Designing a minibinder against the wall-associated kinase 3-like protein of Zymobacter palmae

Target sequence: MQDIHRFEATSVSCFSENGVDIIGLSDDDQEPEHFVVLMQMREDGIPGEQSIEMQTEATGRPVTEGFTAVRLARHHMEVALTEKWQELLGYGTIEVTLPERHEHQLLAQYLHLCLDNTAIELTIDN

Starting binder: MREKFMRFLSEALRRAKELVDAGASREEIKAAFYEFVAELRRRDPEFFAYFALPGDTPEETTKRLWFLLLVFLLEYEKRRAEAQ

Structure prediction before any mutation:
């Protein structure tokens, strides 16, 4: 039985900087307590599993091989952690409730930008 | 170390938001952040090294921290503009 870490995001950020594609979900943009940041660090357009980084309040630093799957639904996003990080953190899934208003199509586009051509499984619900 | 990271993030955000409110450019805010991280690196090199991934130069580690700051700073700028 896997435990789930749940939080409600008030902030959904998707942008690119210096060729790095970045997704950030947080419960507050001023004093965040819970957040998930995903970054595709490969600048030449050839993404790999080791180039995709995750950082949360619980990891306290960027990590590679942090997660194996992402599911995006209309009102929440789920990140399935690797066995390593599940053992370290005590939960196997991060479930983020998305704010009622957010740029859903942009979030889906950035998930494809970050995760396409990696072994990480991406599922986007209708 | 997680508590130390969260204090770092909170302070970096506070400094960056003050610069946004003062009308600083993105490049001025980045330069100030890089100075702040350089001071952290001198004062507490083990804590700075905690953020490095295998093969990182200090500049690469700092750039990664800058990207993290942008996640929150861009949302602050957006909300601030909408409150106008």
């Amino acid at each position: 039985m896997q435990d789930i870490h749940r939080f409600e995001a008030t902030s959904v950020s998707c942008f690119s900087e210096n060729g790095v594609d970045i997704i950030g979900l947080s419960d507050d943009d001023q004093e965040p307590e819970h957040f998930v940041v995903l970054m595709q660090m490969r600048e030449d357009g050839i993404p790999g599993e080791q180039s995709i980084e995750m950082q949360t309040e619980a990891t306290g630093r960027p990590v590679t091989e942090g997660f194996t799957a992402v599911r995006l639904a209309r009102h929440h996003m789920e990140v399935a952690l690797t066995e390593k990080w599940q053992e370290l953190l005590g939960y196997g899934t991060i479930e983020v409730t998305l704010p009622e208003r957010h740029e859903h199509q942009l979030l889906a586009q950035y998930l494809h930008l970050c995760l396409d051509n990696t072994a990480i499984e991406l599922t986007i619900d209708n | 170390m997680r508590e130390k990271f969260m204090r770092f993030l909170s302070e970096a955000l506070r400094r960056a938001k003050e610069l946004v409110d003062a009308g600083a450019s993105r490049e001025e805010i980045k330069a100030a952040f890089y100075e702040f991280v350089a001071e952290l690196r001198r004062r507490d090199p083990e804590f700075f090294a905690y953020f490095a991934l295998p093969g990182d130069t200090p500049e690469e580690t700092t750039k990664r921290l800058w990207f993290l700051l942008l996640v929150f700073l861009l949302e602050y700028e957006k909300r601030r503009a909408e409150a106008q």

Nothing here is measured in a laboratory: structures and outcomes alike are computed predictions.

Step 1. On this prediction, Y50V+L53D+F72I would make binding much weaker. In binder helix 3, Y50 hydrogen-bonds to the backbone of target T59 and lies against R61, which valine only grazes. Loop residue D53 forms a salt bridge with target R61 but sits near the like-charged E53. In helix 4, I72 reaches target D29 and P32 but gives up phenylalanine's contacts with S26 and F35. Any of these could contribute.

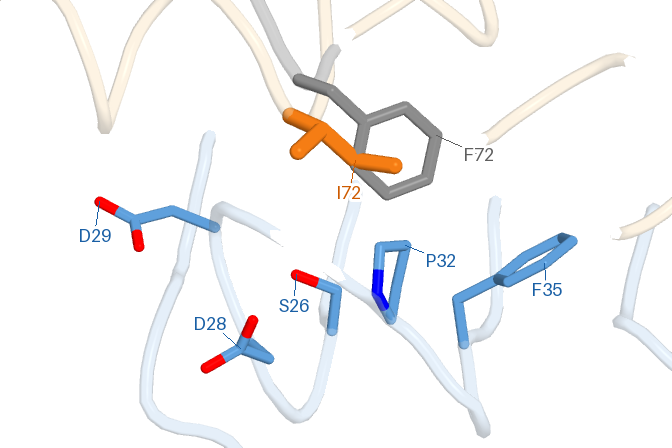
F72I near target S26, P32 and F35, with the old side chain gray, the new one orange and target residues blue. Each close-up shows one of several predicted models, with close polar atoms joined by dashes; some don't hold up in repeat predictions, and the text doesn't count them.

Step 2. Predicted engagement of the target by the L70W+Y76S variant is essentially unchanged. In helix 4, W70 keeps target F15 but loses E17, while S76 gives up tyrosine's contact with Q30 and the backbone hydrogen bond to D29. Binder K30 and W66 gain polar bonds to target E17, perhaps compensating. The starting design remains the running best.

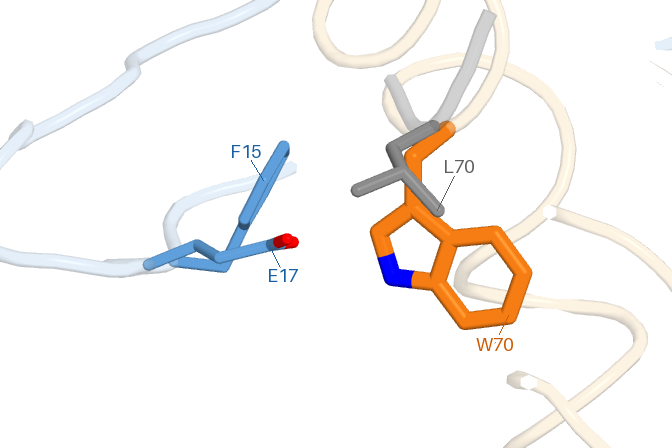
L70W beside target F15 and E17.

Step 3. Against the target, the F72E+R79K variant is predicted to perform far worse than the running best. The model cannot place it reliably, so its contacts are unknown. Binder F72 normally rests against target S26, P32 and F35, and R79 pairs with D29. A charge on that largely nonpolar patch is plausibly costly, although the replacements are not separated here.

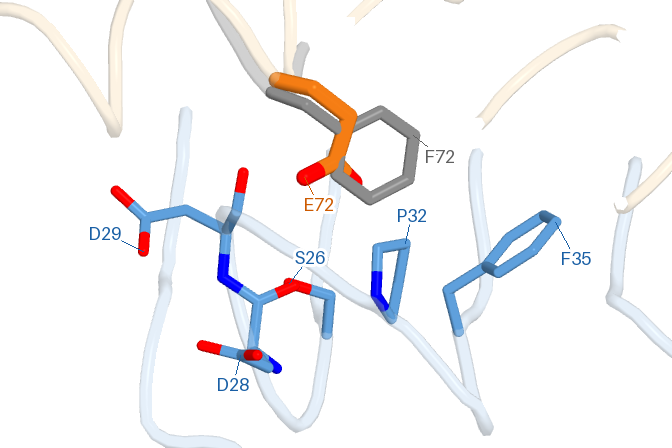
F72E, laid onto the earlier design's pose, near target S26, D29, P32 and F35.

Step 4. If you make A12G+F67A in this binder, predicted binding drops sharply, and no dependable complex emerges. A12 has no steady target contact, but glycine could loosen helix 1. F67, in helix 4, covers target E17, V20, I22, M39 and M41, a mostly hydrophobic surface that alanine is probably too small to fill.

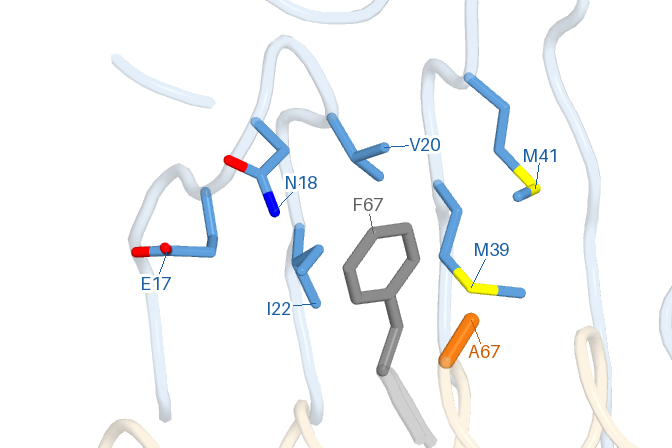
F67A facing target V20, I22, M39 and M41.

Step 5. The F67L variant is assessed next, and its predicted binding is stronger than that of the running best. Leucine retains target E17, V20, I22 and M39, losing only M41. Since no contact is gained, the contacts alone do not explain the improvement; a smaller, flexible hydrophobic group may simply fit more comfortably. F67L is carried forward.

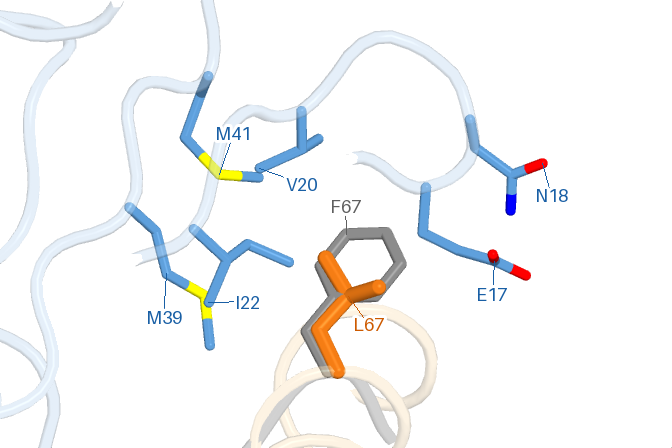
F67L among target E17, V20, I22, M39 and M41.

Step 6. In the model, the R79K variant seems to bind about as strongly as the running best. Lysine preserves both the salt bridge to target D29 and the hydrogen bond to the T10 backbone, so either positive side chain appears to serve. R79 stays. This tolerance points toward F72E as the likelier cause of the loss in step 3.

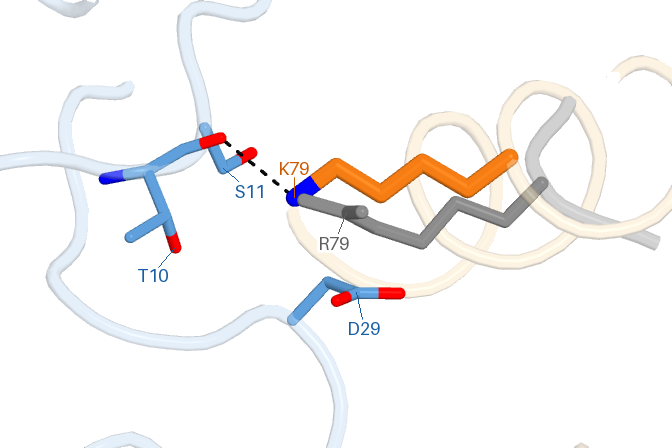
R79K near target T10 and D29.

Step 7. On this prediction, L67I+F72N would weaken binding greatly. Binder I67 holds target V20 and I22 but loses E17 and M39, perhaps because isoleucine branches closer to the backbone. N72 hydrogen-bonds to target S26 but abandons P32 and F35. Both replacements reduce nonpolar coverage, and their shares of the loss are unknown.

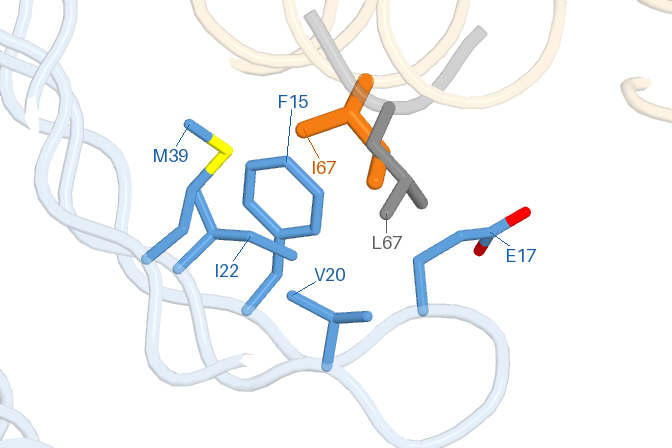
L67I beside target E17, V20, I22 and M39.

Step 8. Computed engagement of the target by the M6I+L53Y+R79H variant wanes. In helix 1, I6 only brushes target F35 and E57, where methionine makes firm contact. Binder Y53 shifts from target E53 to P62 and T64. H79, shorter and mostly uncharged, loses the bonds to target T10 and D29. Binder Y50 and F51 also leave target R61, so the loosening is widespread.

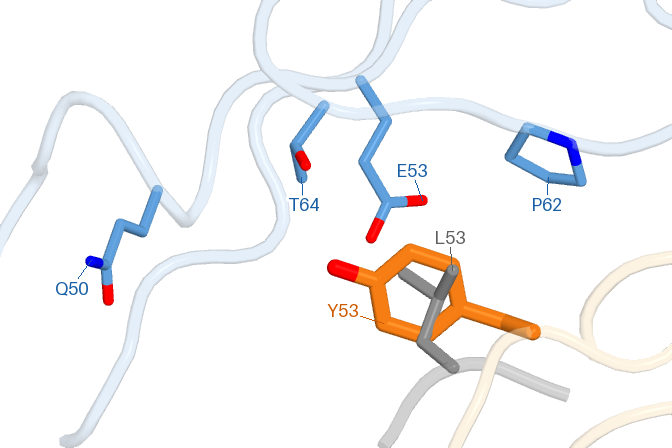
L53Y near target E53, P62 and T64.

Step 9. Against the target, the R64Y variant is expected to perform worse than the running best. Binder R64, in helix 4, forms salt bridges with target E43 and E53 and leans against P62. Tyrosine touches M41 and E53 but cannot supply a positive charge. This single replacement suggests that charge pairing matters at this acidic spot.

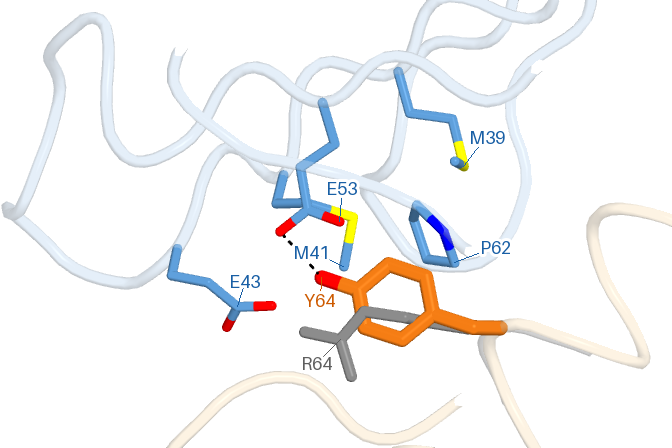
R64Y among target M41, E43, E53 and P62.

Step 10. If you make L68I+L70F+E75M, all in helix 4, modelled binding goes down. I68 keeps target V37 and Q55, and F70 keeps F15 and E17. M75 loses glutamate's hydrogen bond to target S11 but extends onto V12, G24, L25 and S26. Elsewhere, binder F5 loses target F35 and binder V71 loses G24. The contacts do not reveal which replacement is responsible.

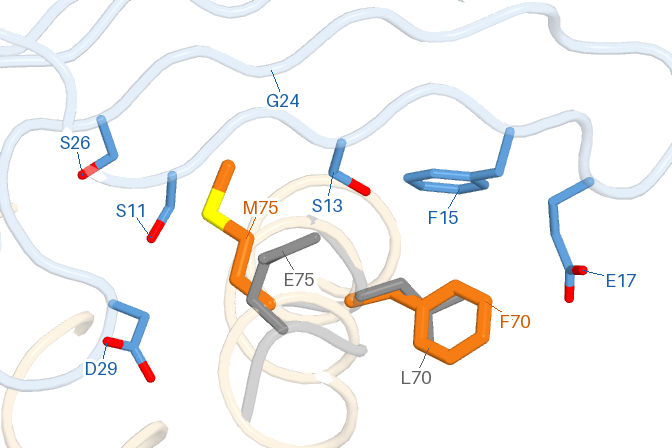
E75M and L70F near target S11, S13, F15, E17 and S26.

Step 11. For the F5Q+L70H variant, predicted binding is far weaker than that of the running best, and its placement is uncertain. Binder F5, in helix 1, normally contacts target F35, Q55 and G60, while L70 contacts F15 and E17. Making both positions more polar may sacrifice hydrophobic contact at two sites, but neither replacement can be blamed individually.

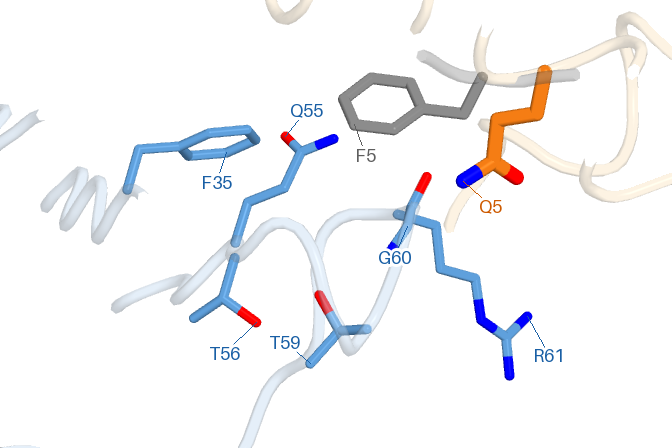
F5Q, laid onto the earlier design's pose, near target F35, Q55 and G60.

Step 12. It seems from the prediction that the S10R+E75M variant binds more strongly than the running best. In helix 1, S10 only skims target E31, and arginine similarly skims P32 and E33. M75 spreads across the target strands at S11, V12, S13, G24, L25 and S26, and removes a negative charge near D29. That makes methionine a plausible contributor, though it is not isolated and also appears in the weaker variant of step 10. Both replacements are kept.

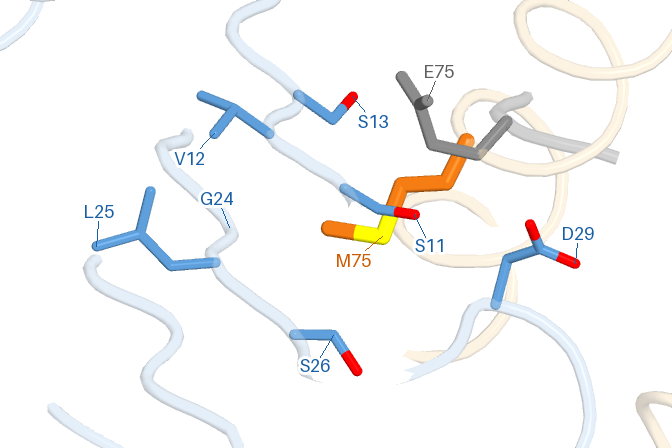
E75M against target S11, V12, S13, G24, L25 and S26.

Step 13. On this prediction, K63R+L67S+L74F would make binding much weaker. In helix 4, position 63 makes only glancing contact with either side chain, and position 74 keeps target F15. Binder S67 retains target M39 but loses E17, V20 and I22. Leaving that hydrophobic patch uncovered is the likeliest explanation, consistent with the variant containing alanine there.

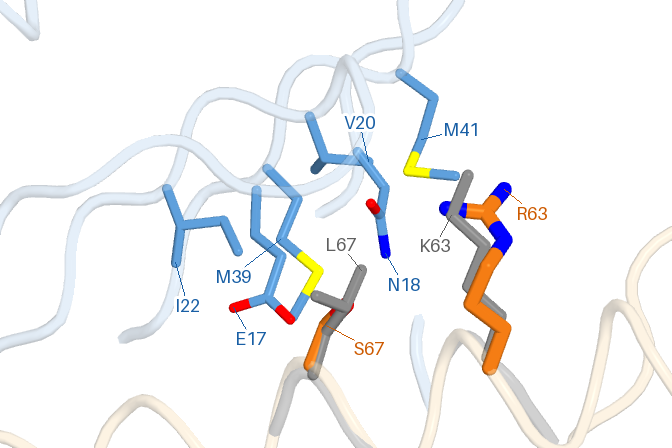
L67S and K63R near target E17, V20, I22, M39 and M41.

Step 14. Modelled engagement of the target by the R64P variant diminishes. Proline loses the salt bridge to target E53 and the contact with M41, and scarcely reaches P62. Nearby, binder L67 slips off target V20 and M39. As with tyrosine, the missing charge probably matters, and proline may also distort helix 4.

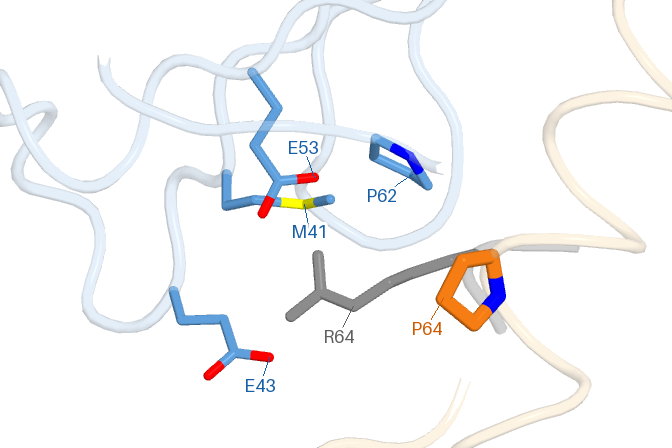
R64P near target M41, E53 and P62.

Step 15. Against the target, the K30R+F72Y variant is predicted to perform far worse than the running best. Binder K30, in helix 2, forms a salt bridge with target E17, whereas arginine finds no steady partner. Y72 keeps target S26, D29, P32 and F35 and adds a hydrogen bond to S26, but binder L9 loses F35 and M75 loses L25. The hydroxyl may disturb neighboring packing, though these modest changes do not fully explain so large a loss.

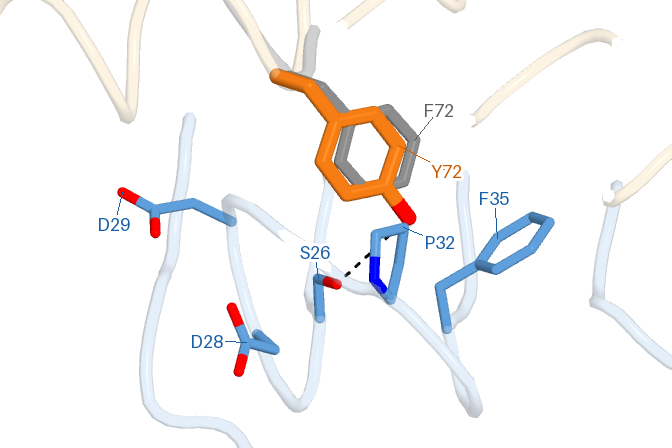
F72Y among target S26, D29, P32 and F35.

Step 16. If you make F5S+Y50F+R79K, predicted binding goes up. Binder S5 gives up target F35 but hydrogen-bonds to the G60 backbone. F50 adds target G60 to its R61 contact. K79 trades the salt bridge with target D29 for a hydrogen bond to the T10 backbone. Binder R10 now pairs with target E31 and bonds to the P32 backbone. The new polar bonds may help, but no single replacement earns the credit. All three are carried forward.

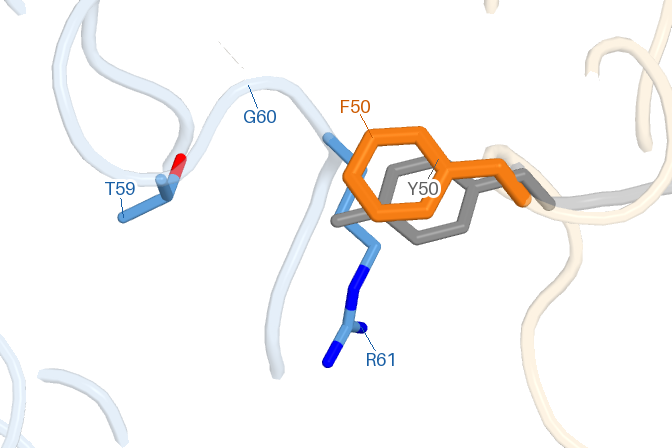
Y50F beside target T59, G60 and R61.

Step 17. The L74E variant appears, by computation, to bind about as strongly as the running best. Glutamate touches target F15 just as leucine does, perhaps using its methylene groups while its charge stays in solvent. L74 is retained.

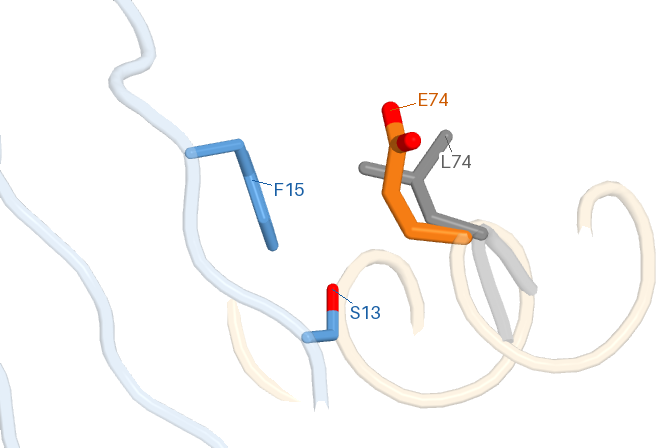
L74E near target S13 and F15.

The best design overall comes from step 16. It carries F5S+S10R+Y50F+F67L+E75M+R79K and is predicted to bind far better than the starting design, with a confidently modelled interface.

Final binder: MREKSMRFLREALRRAKELVDAGASREEIKAAFYEFVAELRRRDPEFFAFFALPGDTPEETTKRLWLLLLVFLLMYEKKRAEAQ

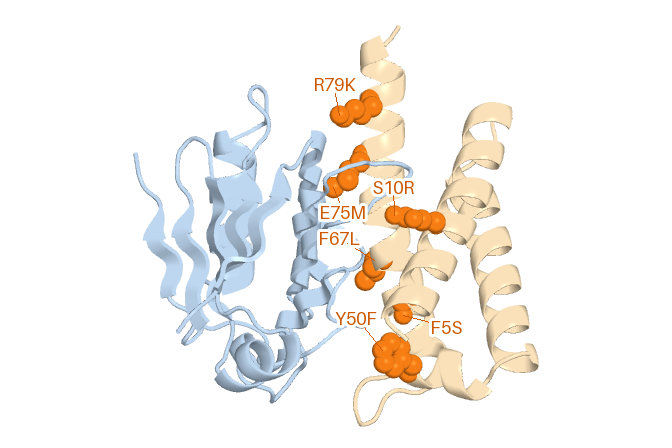
The final complex, with the target pale blue, the binder pale orange and side chains that differ from the start as orange spheres.

The predictions favor a largely hydrophobic face on binder helix 4, laid across the target's strands. Binder position 67 does best with leucine over target V20, I22 and M39, while L68, L70 and V71 cover F15, V37 and Q55. Phenylalanine is favored at binder position 72, against target S26, P32 and F35, and methionine at 75 accompanies a gain.

Around that core, the predictions favor arginine at binder position 64, opposite target E53, and accept lysine or arginine at 79. Binder S5, R10 and F50 suit the target's loops, although they are supported only in combination. Position 74 tolerates glutamate.

The clearest replacements to avoid are tyrosine and proline at binder position 64. Alanine, serine or isoleucine at 67, and every replacement tried at 72, also appear only in variants predicted to bind far more weakly, though always alongside other changes.